# Mutational analysis of a nanobody modelled against a bacterial DUF4440 protein

The starting design was a nanobody (VHH) that lay against a bacterial DUF4440 domain-containing protein, mainly through its CDR3 loop.

Target sequence: MTRASCEPARTTDPDLVAIRDELASREPVFHRPEWGTTRADFDRMLAGCFWETGASGRRYSRAFVLDELERRYASPPLDDDWESCDFHCQRLADDLYLLTYSLRQGARETRRSTIWQRAGSEWKIVFHQGTIVQDA

Starting nanobody: QVQLVESGGGLVQAGGSLRLSCAASGSILSINVMGWYRQAPGKQRELVAAIKSSGRIEYADSVKGRFTISRDNAKNTVYLQMNSLKPGDTAVYYCNLRQLDSNVILTYWGQGTQVTVSS

Computed backbone of the complex, before any changes:
């Protein structure tokens, strides 16, 4: 049995392609300074109930994430190289979407899941999780 | 948690050399960026050198050709070899570690080590 036989057929519904592309332009979140670099900017991006699980399995609260982002941008930032691909978007409910994609950072590849909420003309992140892709 | 301990600072005459070390201990993720910043009194902290997760090295223009950053992965230790030191290099030098975990970049700072360059 090849690995291809266990892979899901992930095609974004045609009526969600525009939303997929818009959300993809915002990912990886916090690494795109065009969407903001201040604590207030990040606070606006996050739903009140936001939290995330890191690729390491550690869990991070909303307050912790905001504190870390503020510390990051209080000093000249160190840019890192990243490449994202393989975006898929699924509607979970009205104004609620699951975006999944792959992210490479140096030698590490992760699968990313972000739950996005449309709030009027804005997008807010409800939840994010990364999972390390390991060789089989 | 992570701890960063710098060493190797001190007083040196202009034209001299120093080698700084920063040892990282604790829960260190395999993908990280280590670097050195410095801050002189009354000035903002500035990047000096970094080794990115890609393996690429970045230097501030003011130190290129004089400073060399290197890393011993087995010891989780980063080094800064500082040659041809000038009085303008006088500052507290801080080790910085960034660990990339999902959307969060965990940032850690050392306590700092003083470098003083006399004329």
């Amino acid at each position: 049995m090849t690995r291809a036989s266990c892979e899901p057929a992930r095609t974004t519904d045609p009526d969600l392609v525009a939303i997929r592309d818009e959300l993809a332009s915002r990912e990886p979140v916090f690494h795109r300074p065009e969407w903001g670099t201040t604590r207030a900017d990040f606070d606006r991006m996050l739903a009140g109930c936001f939290w995330e699980t890191g690729a390491s399995g550690r869990r991070y609260s909303r307050a912790f994430v905001l504190d870390e982002l503020e510390r990051r941008y209080a000093s000249p930032p160190l840019d890192d190289d990243w490449e994202s691909c393989d975006f898929h978007c699924q509607r979970l409910a009205d104004d609620l979407y699951l975006l999944t994609y792959s992210l490479r950072q140096g030698a590490r590849e992760t699968r990313r899941s972000t739950i996005w909420q449309r709030a009027g003309s804005e997008w807010k992140i409800v939840f994010h999780q990364g999972t390390i892709v390991q060789d089989a | 948690q992570v701890q960063l301990v710098e060493s190797g600072g001190g007083l040196v005459q202009a034209g001299g050399s120093l080698r700084l070390s920063c040892a990282a201990s604790g829960s260190i993720l395999s993908i990280n960026v280590m670097g050195w910043y410095r801050q002189a009194p009354g000035k903002q902290r500035e990047l000096v050198a970094a080794i990115k997760s890609s393996g690429r090295i970045e230097y501030a223009d003011s130190v290129k050709g004089r400073f060399t950053i290197s890393r011993d992965n087995a010891k989780n230790t980063v080094y800064l070899q500082m040659n041809s030191l000038k009085p303008g290099d006088t500052a507290v030098y801080y080790c910085n570690l960034r660990q990339l975990d999902s959307n969060v970049i965990l940032t850690y700072w050392g306590q700092g080590t003083q470098v003083t360059v006399s004329s």

Residues are numbered sequentially along each chain, not by an antibody scheme. CDR3 reached the target's Phe30, His128, Gly54–Ser56 and the helix bearing Phe64–Arg72, while CDR2 and the framework met the target loop Ser75–Asp81. All structures and binding effects were computational predictions, and none was measured. Each candidate introduced mutations into the incumbent, the best nanobody so far.

## 1. T107I

In CDR3, Thr107 hydrogen-bonded through its backbone to target Glu68. The T107I variant was predicted to bind far more strongly and became the incumbent. Ile107 packed on target Arg72, whose aliphatic stem probably suited a nonpolar neighbour.

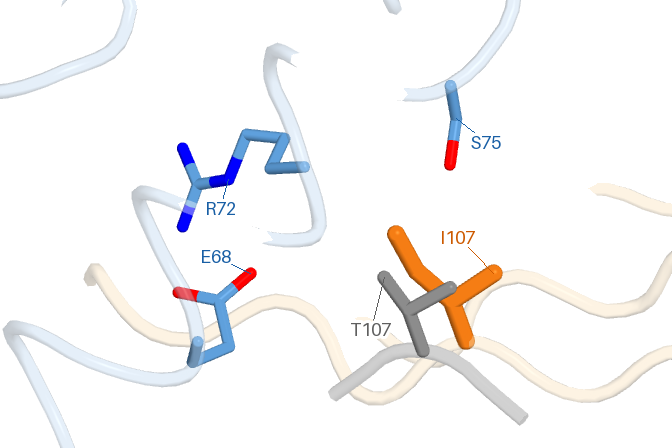
T107I beside target Glu68, Arg72 and Ser75, with the old side chain gray, the new orange and target residues blue. Only one of the repeated predictions is pictured each time, with dashes for its possible hydrogen bonds; the discussion ignores those that don't recur across predictions.

## 2. K52Q/R98G/S102T/N103G

Lys52 in CDR2 paired with target Asp81, while Arg98, Ser102 and Asn103 in CDR3 touched target Leu78, Gly54 and His128, respectively. The mutations appeared to compromise predicted binding severely. No reliable complex emerged, perhaps because several anchors disappeared together.

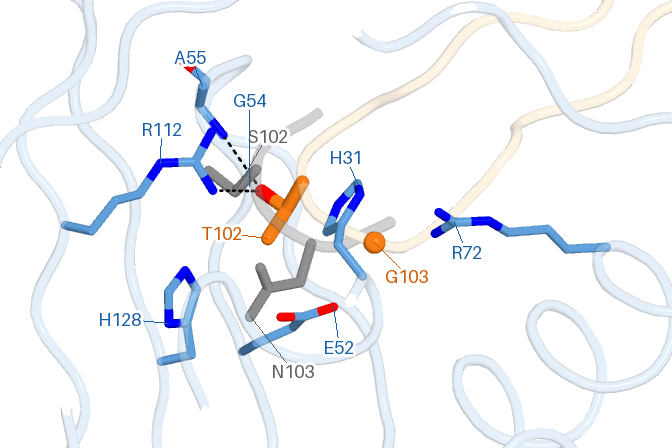
S102T/N103G near target Glu52, Gly54 and His128.

## 3. L100Y/N103D

Leu100 only grazed target Asp80 and Gln105; Asn103 packed on target Phe30 and His128. This candidate outperformed the incumbent in modelled binding and replaced it. Tyr100 packed on target His31 and hydrogen-bonded to Asp79 and Asp80, while Asp103 formed a salt bridge with target Arg112. Either could have contributed.

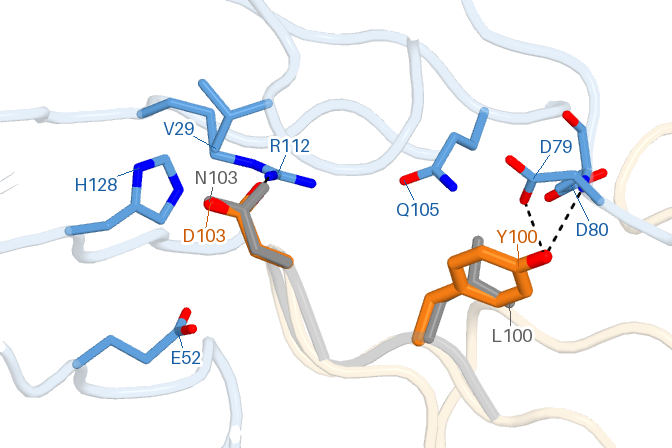
L100Y/N103D near target Asp79, Asp80 and Arg112.

## 4. A50V/Y100D/S102R/L106T

Ala50, Tyr100, Ser102 and Leu106 rested on target Leu78, His31, Gly54 and Phe64, respectively. Versus the incumbent, the candidate was predicted to bind far worse. Its placement was uncertain; arginine at 102 may have been too bulky so near the target backbone.

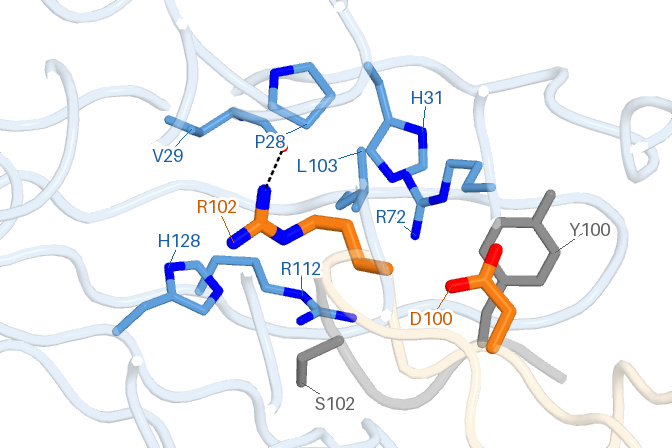
Y100D/S102R near target His31, Arg112 and His128.

## 5. D101N/D103E/L106I/I107T

Asp101 hydrogen-bonded to target Ala55, Ser56 and Tyr60, while Asp103, Leu106 and Ile107 met target Arg112, Phe64 and Arg72. Computed binding strength shrank sharply, leaving no dependable pose. Reverting position 107 probably surrendered the earlier gain, though the other mutations may also have hurt.

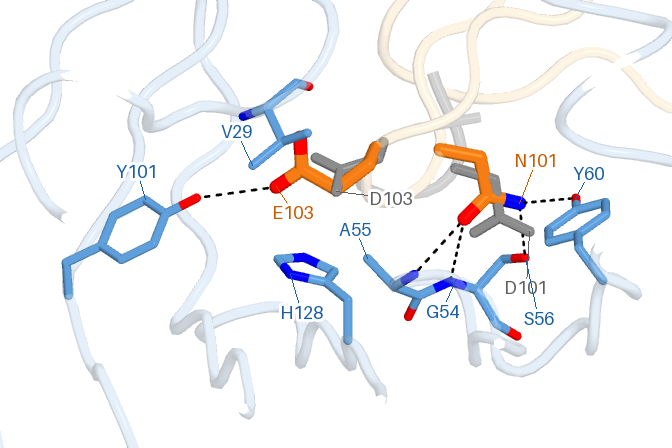
D101N/D103E near target Ser56, Tyr60 and His128.

## 6. R98S/L106R

Arg98 packed on and hydrogen-bonded to target Leu78, and Leu106 lay on target Phe64. Predicted binding was far weaker than the incumbent's. Ser98 made no lasting contact, and Arg106 paired with target Glu68 but approached the like-charged Arg58. The new salt bridge apparently could not offset these costs.

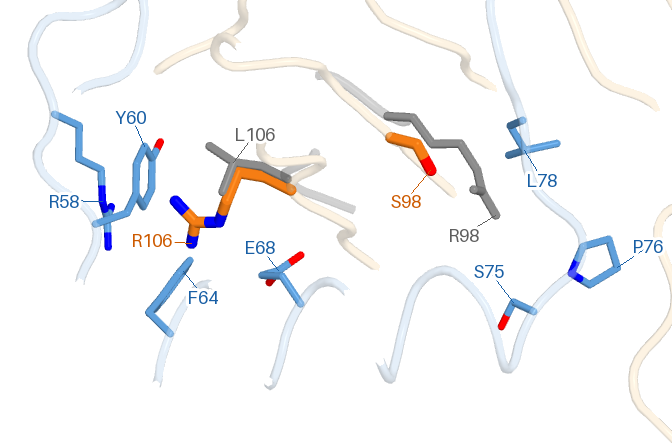
R98S/L106R near target Arg58, Glu68 and Leu78.

## 7. I105M

Ile105 packed between target His31 and Arg72. In the model, methionine appeared to compromise binding badly. It kept target Arg72 and gained a backbone bond to Glu68, but left His31. Binder Tyr37 and Arg98 also lost contacts with target Leu78, suggesting a disturbance beyond the mutated site.

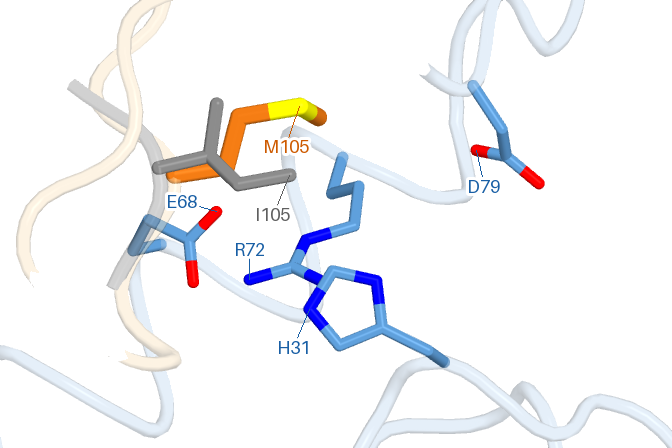
I105M near target His31, Glu68 and Arg72.

## 8. S30A

Ser30, in CDR1, scarcely reached target Arg108. The S30A candidate underperformed the incumbent in predicted binding. Alanine was equally peripheral, so local contacts did not explain the result, although binder Ile31, Val33 and Tyr37 lost interactions.

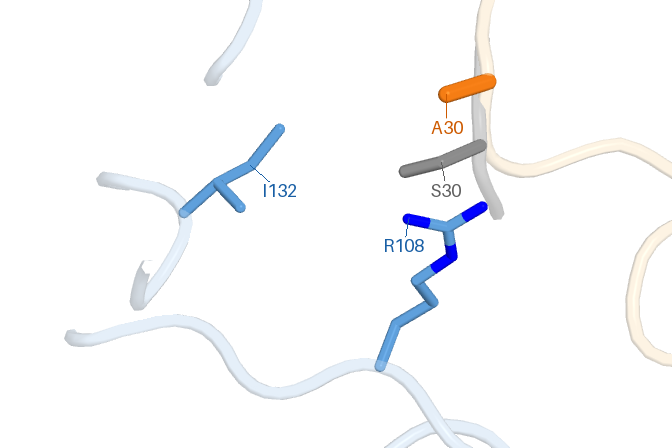
S30A near target Arg108 and Ile132.

## 9. Y100D/S102G/D103A

Tyr100 engaged target His31, Asp79 and Asp80, and Ser102 bonded to the target backbone. Asp103 paired with target Arg112 but lay near the like-charged Glu52. The candidate was predicted to bind better and became the incumbent.

Asp100 hydrogen-bonded to target His31 and Gln105, Gly102 bonded through its backbone to target Arg112, and Ala103 retained the packing on target Phe30 and His128. Smaller, uncharged residues may have seated the loop tip better. Y100D had also featured in candidate 4, so its value could depend on its neighbours.

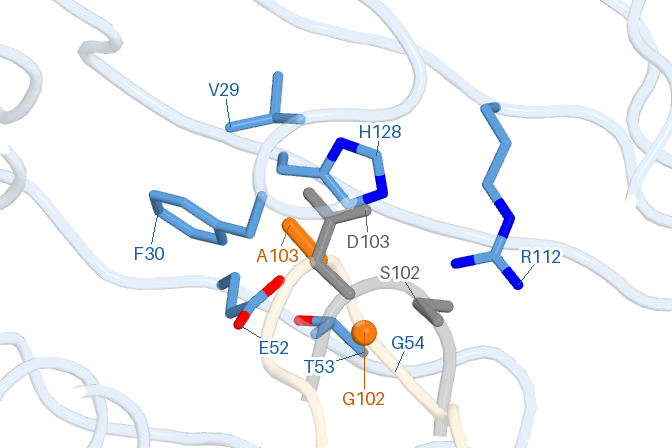
S102G/D103A near target Phe30, Glu52 and Arg112.

## 10. S53N/D100E/L106V

Ser53 in CDR2 bonded to target Asp80 and Gly106, Asp100 bonded to target His31 and Gln105, and Leu106 covered target Tyr60, Phe64 and Glu68. Predicted binding strength fell steeply, with no credible pose. Although chemically conservative, each mutation altered reach, which these contacts may not have tolerated.

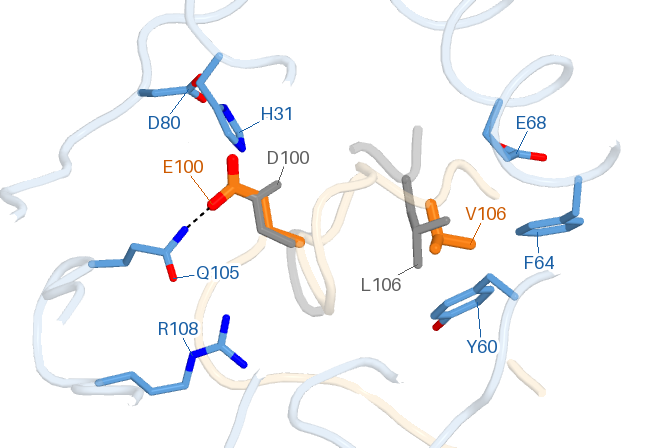
D100E/L106V near target Tyr60, Phe64 and Gln105.

## 11. S53D/S54N/D101N

Ser53 bonded to target Asp80, Ser54 brushed target Asp81, and Asp101 gripped target Ala55, Ser56 and Tyr60. Modelled binding was far weaker than the incumbent's. The nanobody shifted, with Asp53 pairing with target Arg108 and Asn101 turning to target Gln105. Losing the hydrogen bonds accepted by the Asp101 carboxylate was a plausible cause.

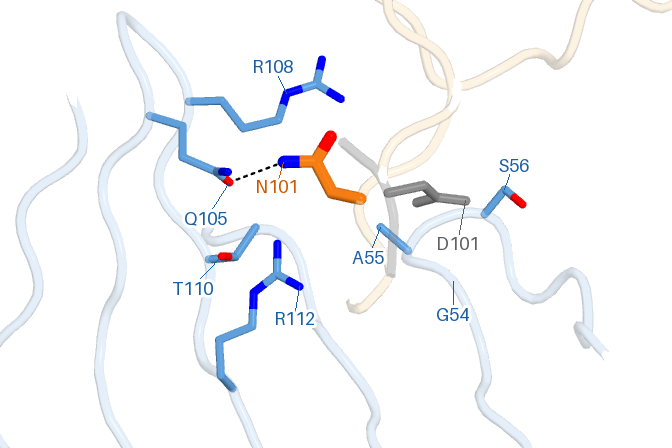
D101N near target Ala55, Ser56 and Gln105.

## 12. V104I/I105V/I107H

Val104 packed on target Tyr60, Val65 and Glu68, Ile105 on target His31 and Arg72, and Ile107 on target Arg72. These mutations appeared to reduce predicted binding. Ile104 and Val105 kept the same partners, and His107 added backbone bonds to target Glu68 and Arg71. Binder Leu47 left target Leu78, but the contacts offered no clear explanation.

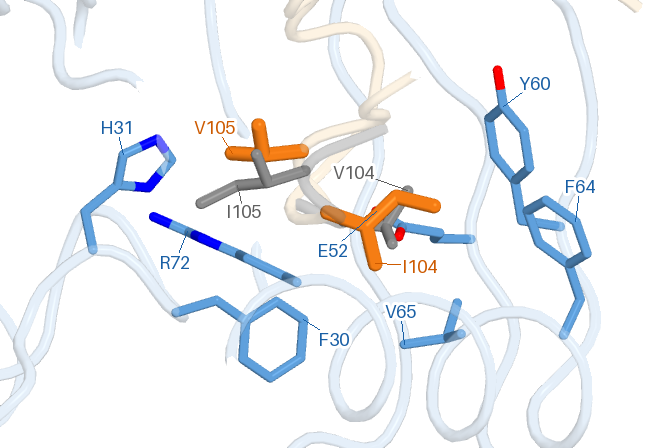
V104I/I105V near target His31, Val65 and Arg72.

## 13. K52R/D100L/G102S/A103G

Lys52, Asp100 and Gly102 hydrogen-bonded to target Asp79, Gln105 and Arg112, respectively, and Ala103 packed on target Phe30 and His128. The candidate fell far short of the incumbent in computed binding and could not be placed reliably. Losing polar bonds at 100 and packing at 103 may have loosened CDR3.

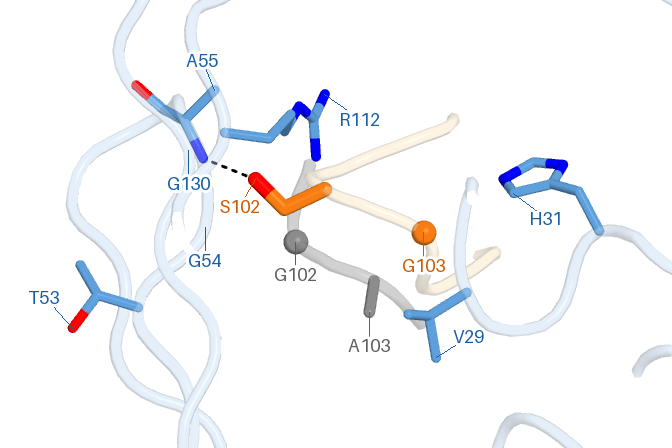
G102S/A103G near target Gly54, Ala55 and Arg112.

## 14. V33T/D100L/A103D

Val33 in CDR1 packed on target Leu78 and Asp80, Asp100 bonded to target His31 and Gln105, and Ala103 sat against target Phe30. Versus the incumbent, the variant was expected to bind far worse. Asp103 regained its salt bridge to target Arg112, along with the nearby Glu52 charge. Leu100 lacked side-chain hydrogen bonds, and binder Tyr37 released the target loop; these losses probably outweighed the bridge.

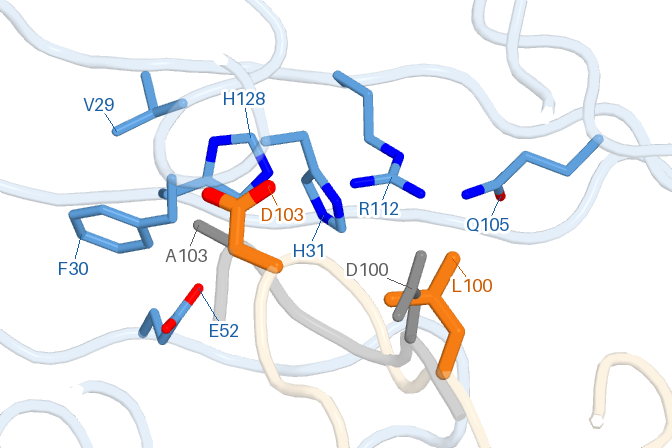
D100L/A103D near target Glu52, Gln105 and Arg112.

## 15. V33N/K52R/R98K

Val33, Lys52 and Arg98 together held target Leu78–Asp80, with Arg98 also bonding to target His31. Predicted binding strength dropped greatly, and the pose moved. Asn33 and Arg52 still touched the target loop, but Lys98 only skimmed it. Lysine kept the charge yet perhaps could not reproduce arginine's hydrogen bonds.

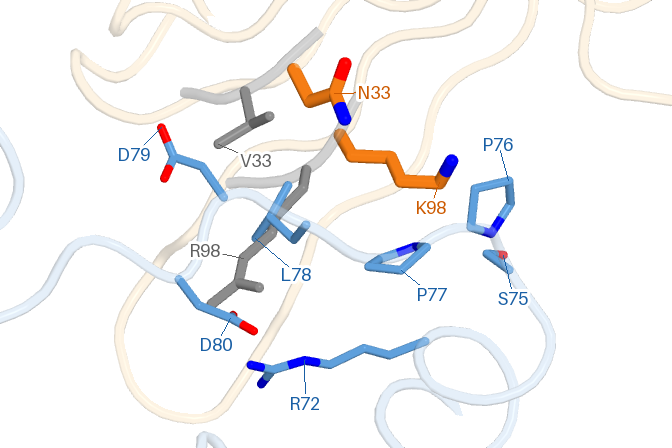
V33N/R98K near target Pro76, Leu78 and Asp80.

## 16. S53K/D101L

Ser53 hydrogen-bonded to target Asp80 and Gly106, and Asp101 to target Ala55, Ser56 and Tyr60. The variant was predicted to bind far more weakly, without a trustworthy pose. Leucine could not accept the side-chain bonds, and lysine may have crowded the serine's site.

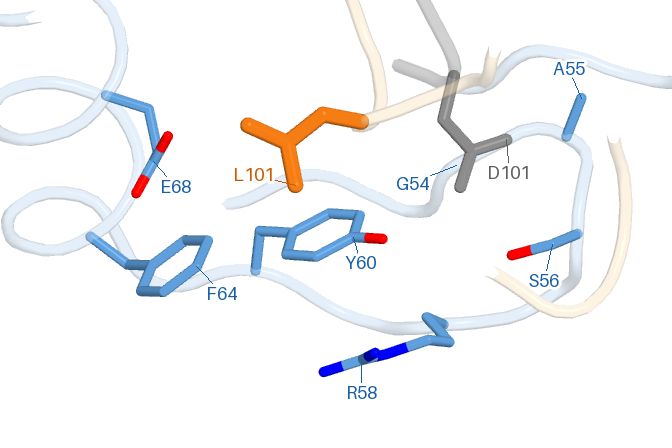
D101L near target Ala55, Ser56 and Tyr60.

## 17. S27D/S30Y/A50G/I105D

The Ser27 backbone bonded to target Arg58, Ser30 had no stable partner, Ala50 grazed target Leu78, and Ile105 packed on target His31 and Arg72. The mutations appeared to boost predicted binding and were carried forward. Tyr30 packed on target Arg108 and bonded to the Gln105 backbone, while binder Leu29 gained packing on target Arg58. Asp27, Gly50 and Asp105 made only marginal contact, so the extended CDR1 interface was a plausible, unisolated cause.

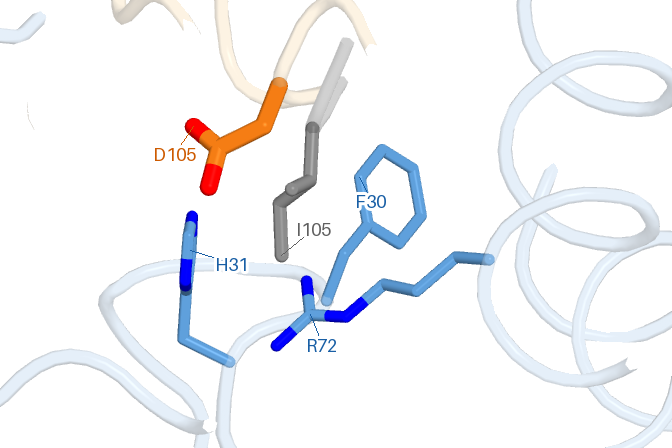
I105D near target Phe30, His31 and Arg72.

## 18. D27Q/Y30E/A103K

Asp27 lightly touched target Arg58, Tyr30 lay on target Arg108, and Ala103 packed on target Phe30 and His128. This candidate greatly underperformed the incumbent in modelled binding. Gln27 and Glu30 found no steady partners. Lys103 paired with target Glu27, but its bulk may have displaced neighbours, since binder Val104 left target Phe30.

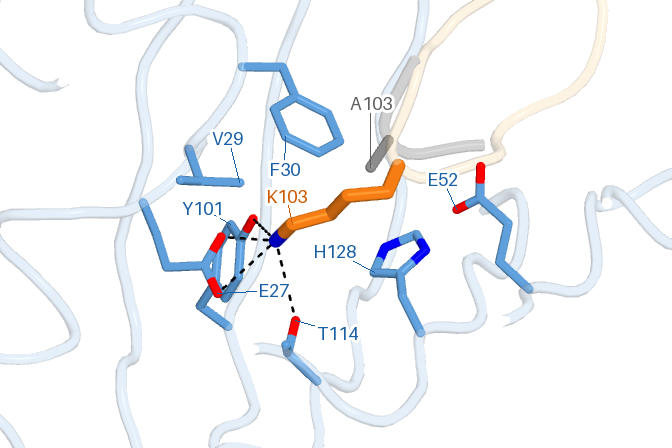
A103K near target Glu27, Phe30 and His128.

## The final design and the target's preferences

Candidate 17 was best overall, with a confidently modelled interface and far stronger predicted binding than the starting design. It carried S27D/S30Y/A50G/L100D/S102G/N103A/I105D/T107I.

Final nanobody: QVQLVESGGGLVQAGGSLRLSCAASGDILYINVMGWYRQAPGKQRELVAGIKSSGRIEYADSVKGRFTISRDNAKNTVYLQMNSLKPGDTAVYYCNLRQDDGAVDLIYWGQGTQVTVSS

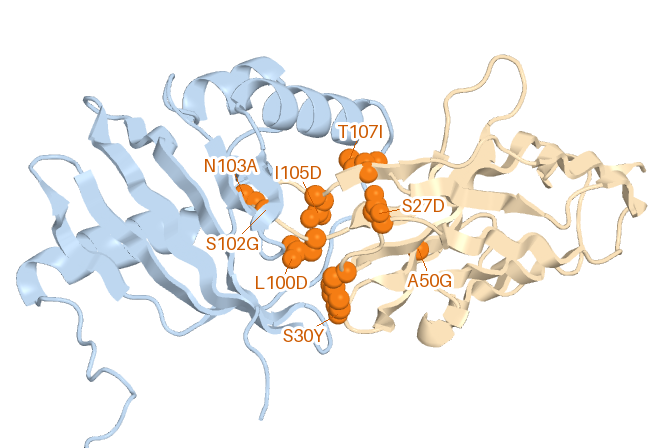
The final complex, with the target pale blue, the binder pale orange and side chains differing from the start as orange spheres.

In CDR3, the predictions favored Asp101 against target Ala55, Ser56 and Tyr60, and Asp100, which ultimately paired with target Arg108 and Arg112. They favored small residues at 102 and 103, followed by nonpolar Val104, Leu106 and Ile107 along the target helix. Position 105 did not require a hydrophobic side chain.

On the target's Pro76–Asp81 loop, the favored designs kept binder Val33 and Leu47 for packing, and Tyr37, Lys52, Ser53 and Arg98 for hydrogen bonds. Aromatic Tyr30 extended the interface to target Arg108.

The predictions disfavored replacing Asp101, Arg98 or Leu106, long charged residues at 102 or 103, methionine at 105, and salt bridges gained at the expense of existing contacts. Only T107I, I105M and S30A were tested alone, so the other preferences remain inferences from combined mutations.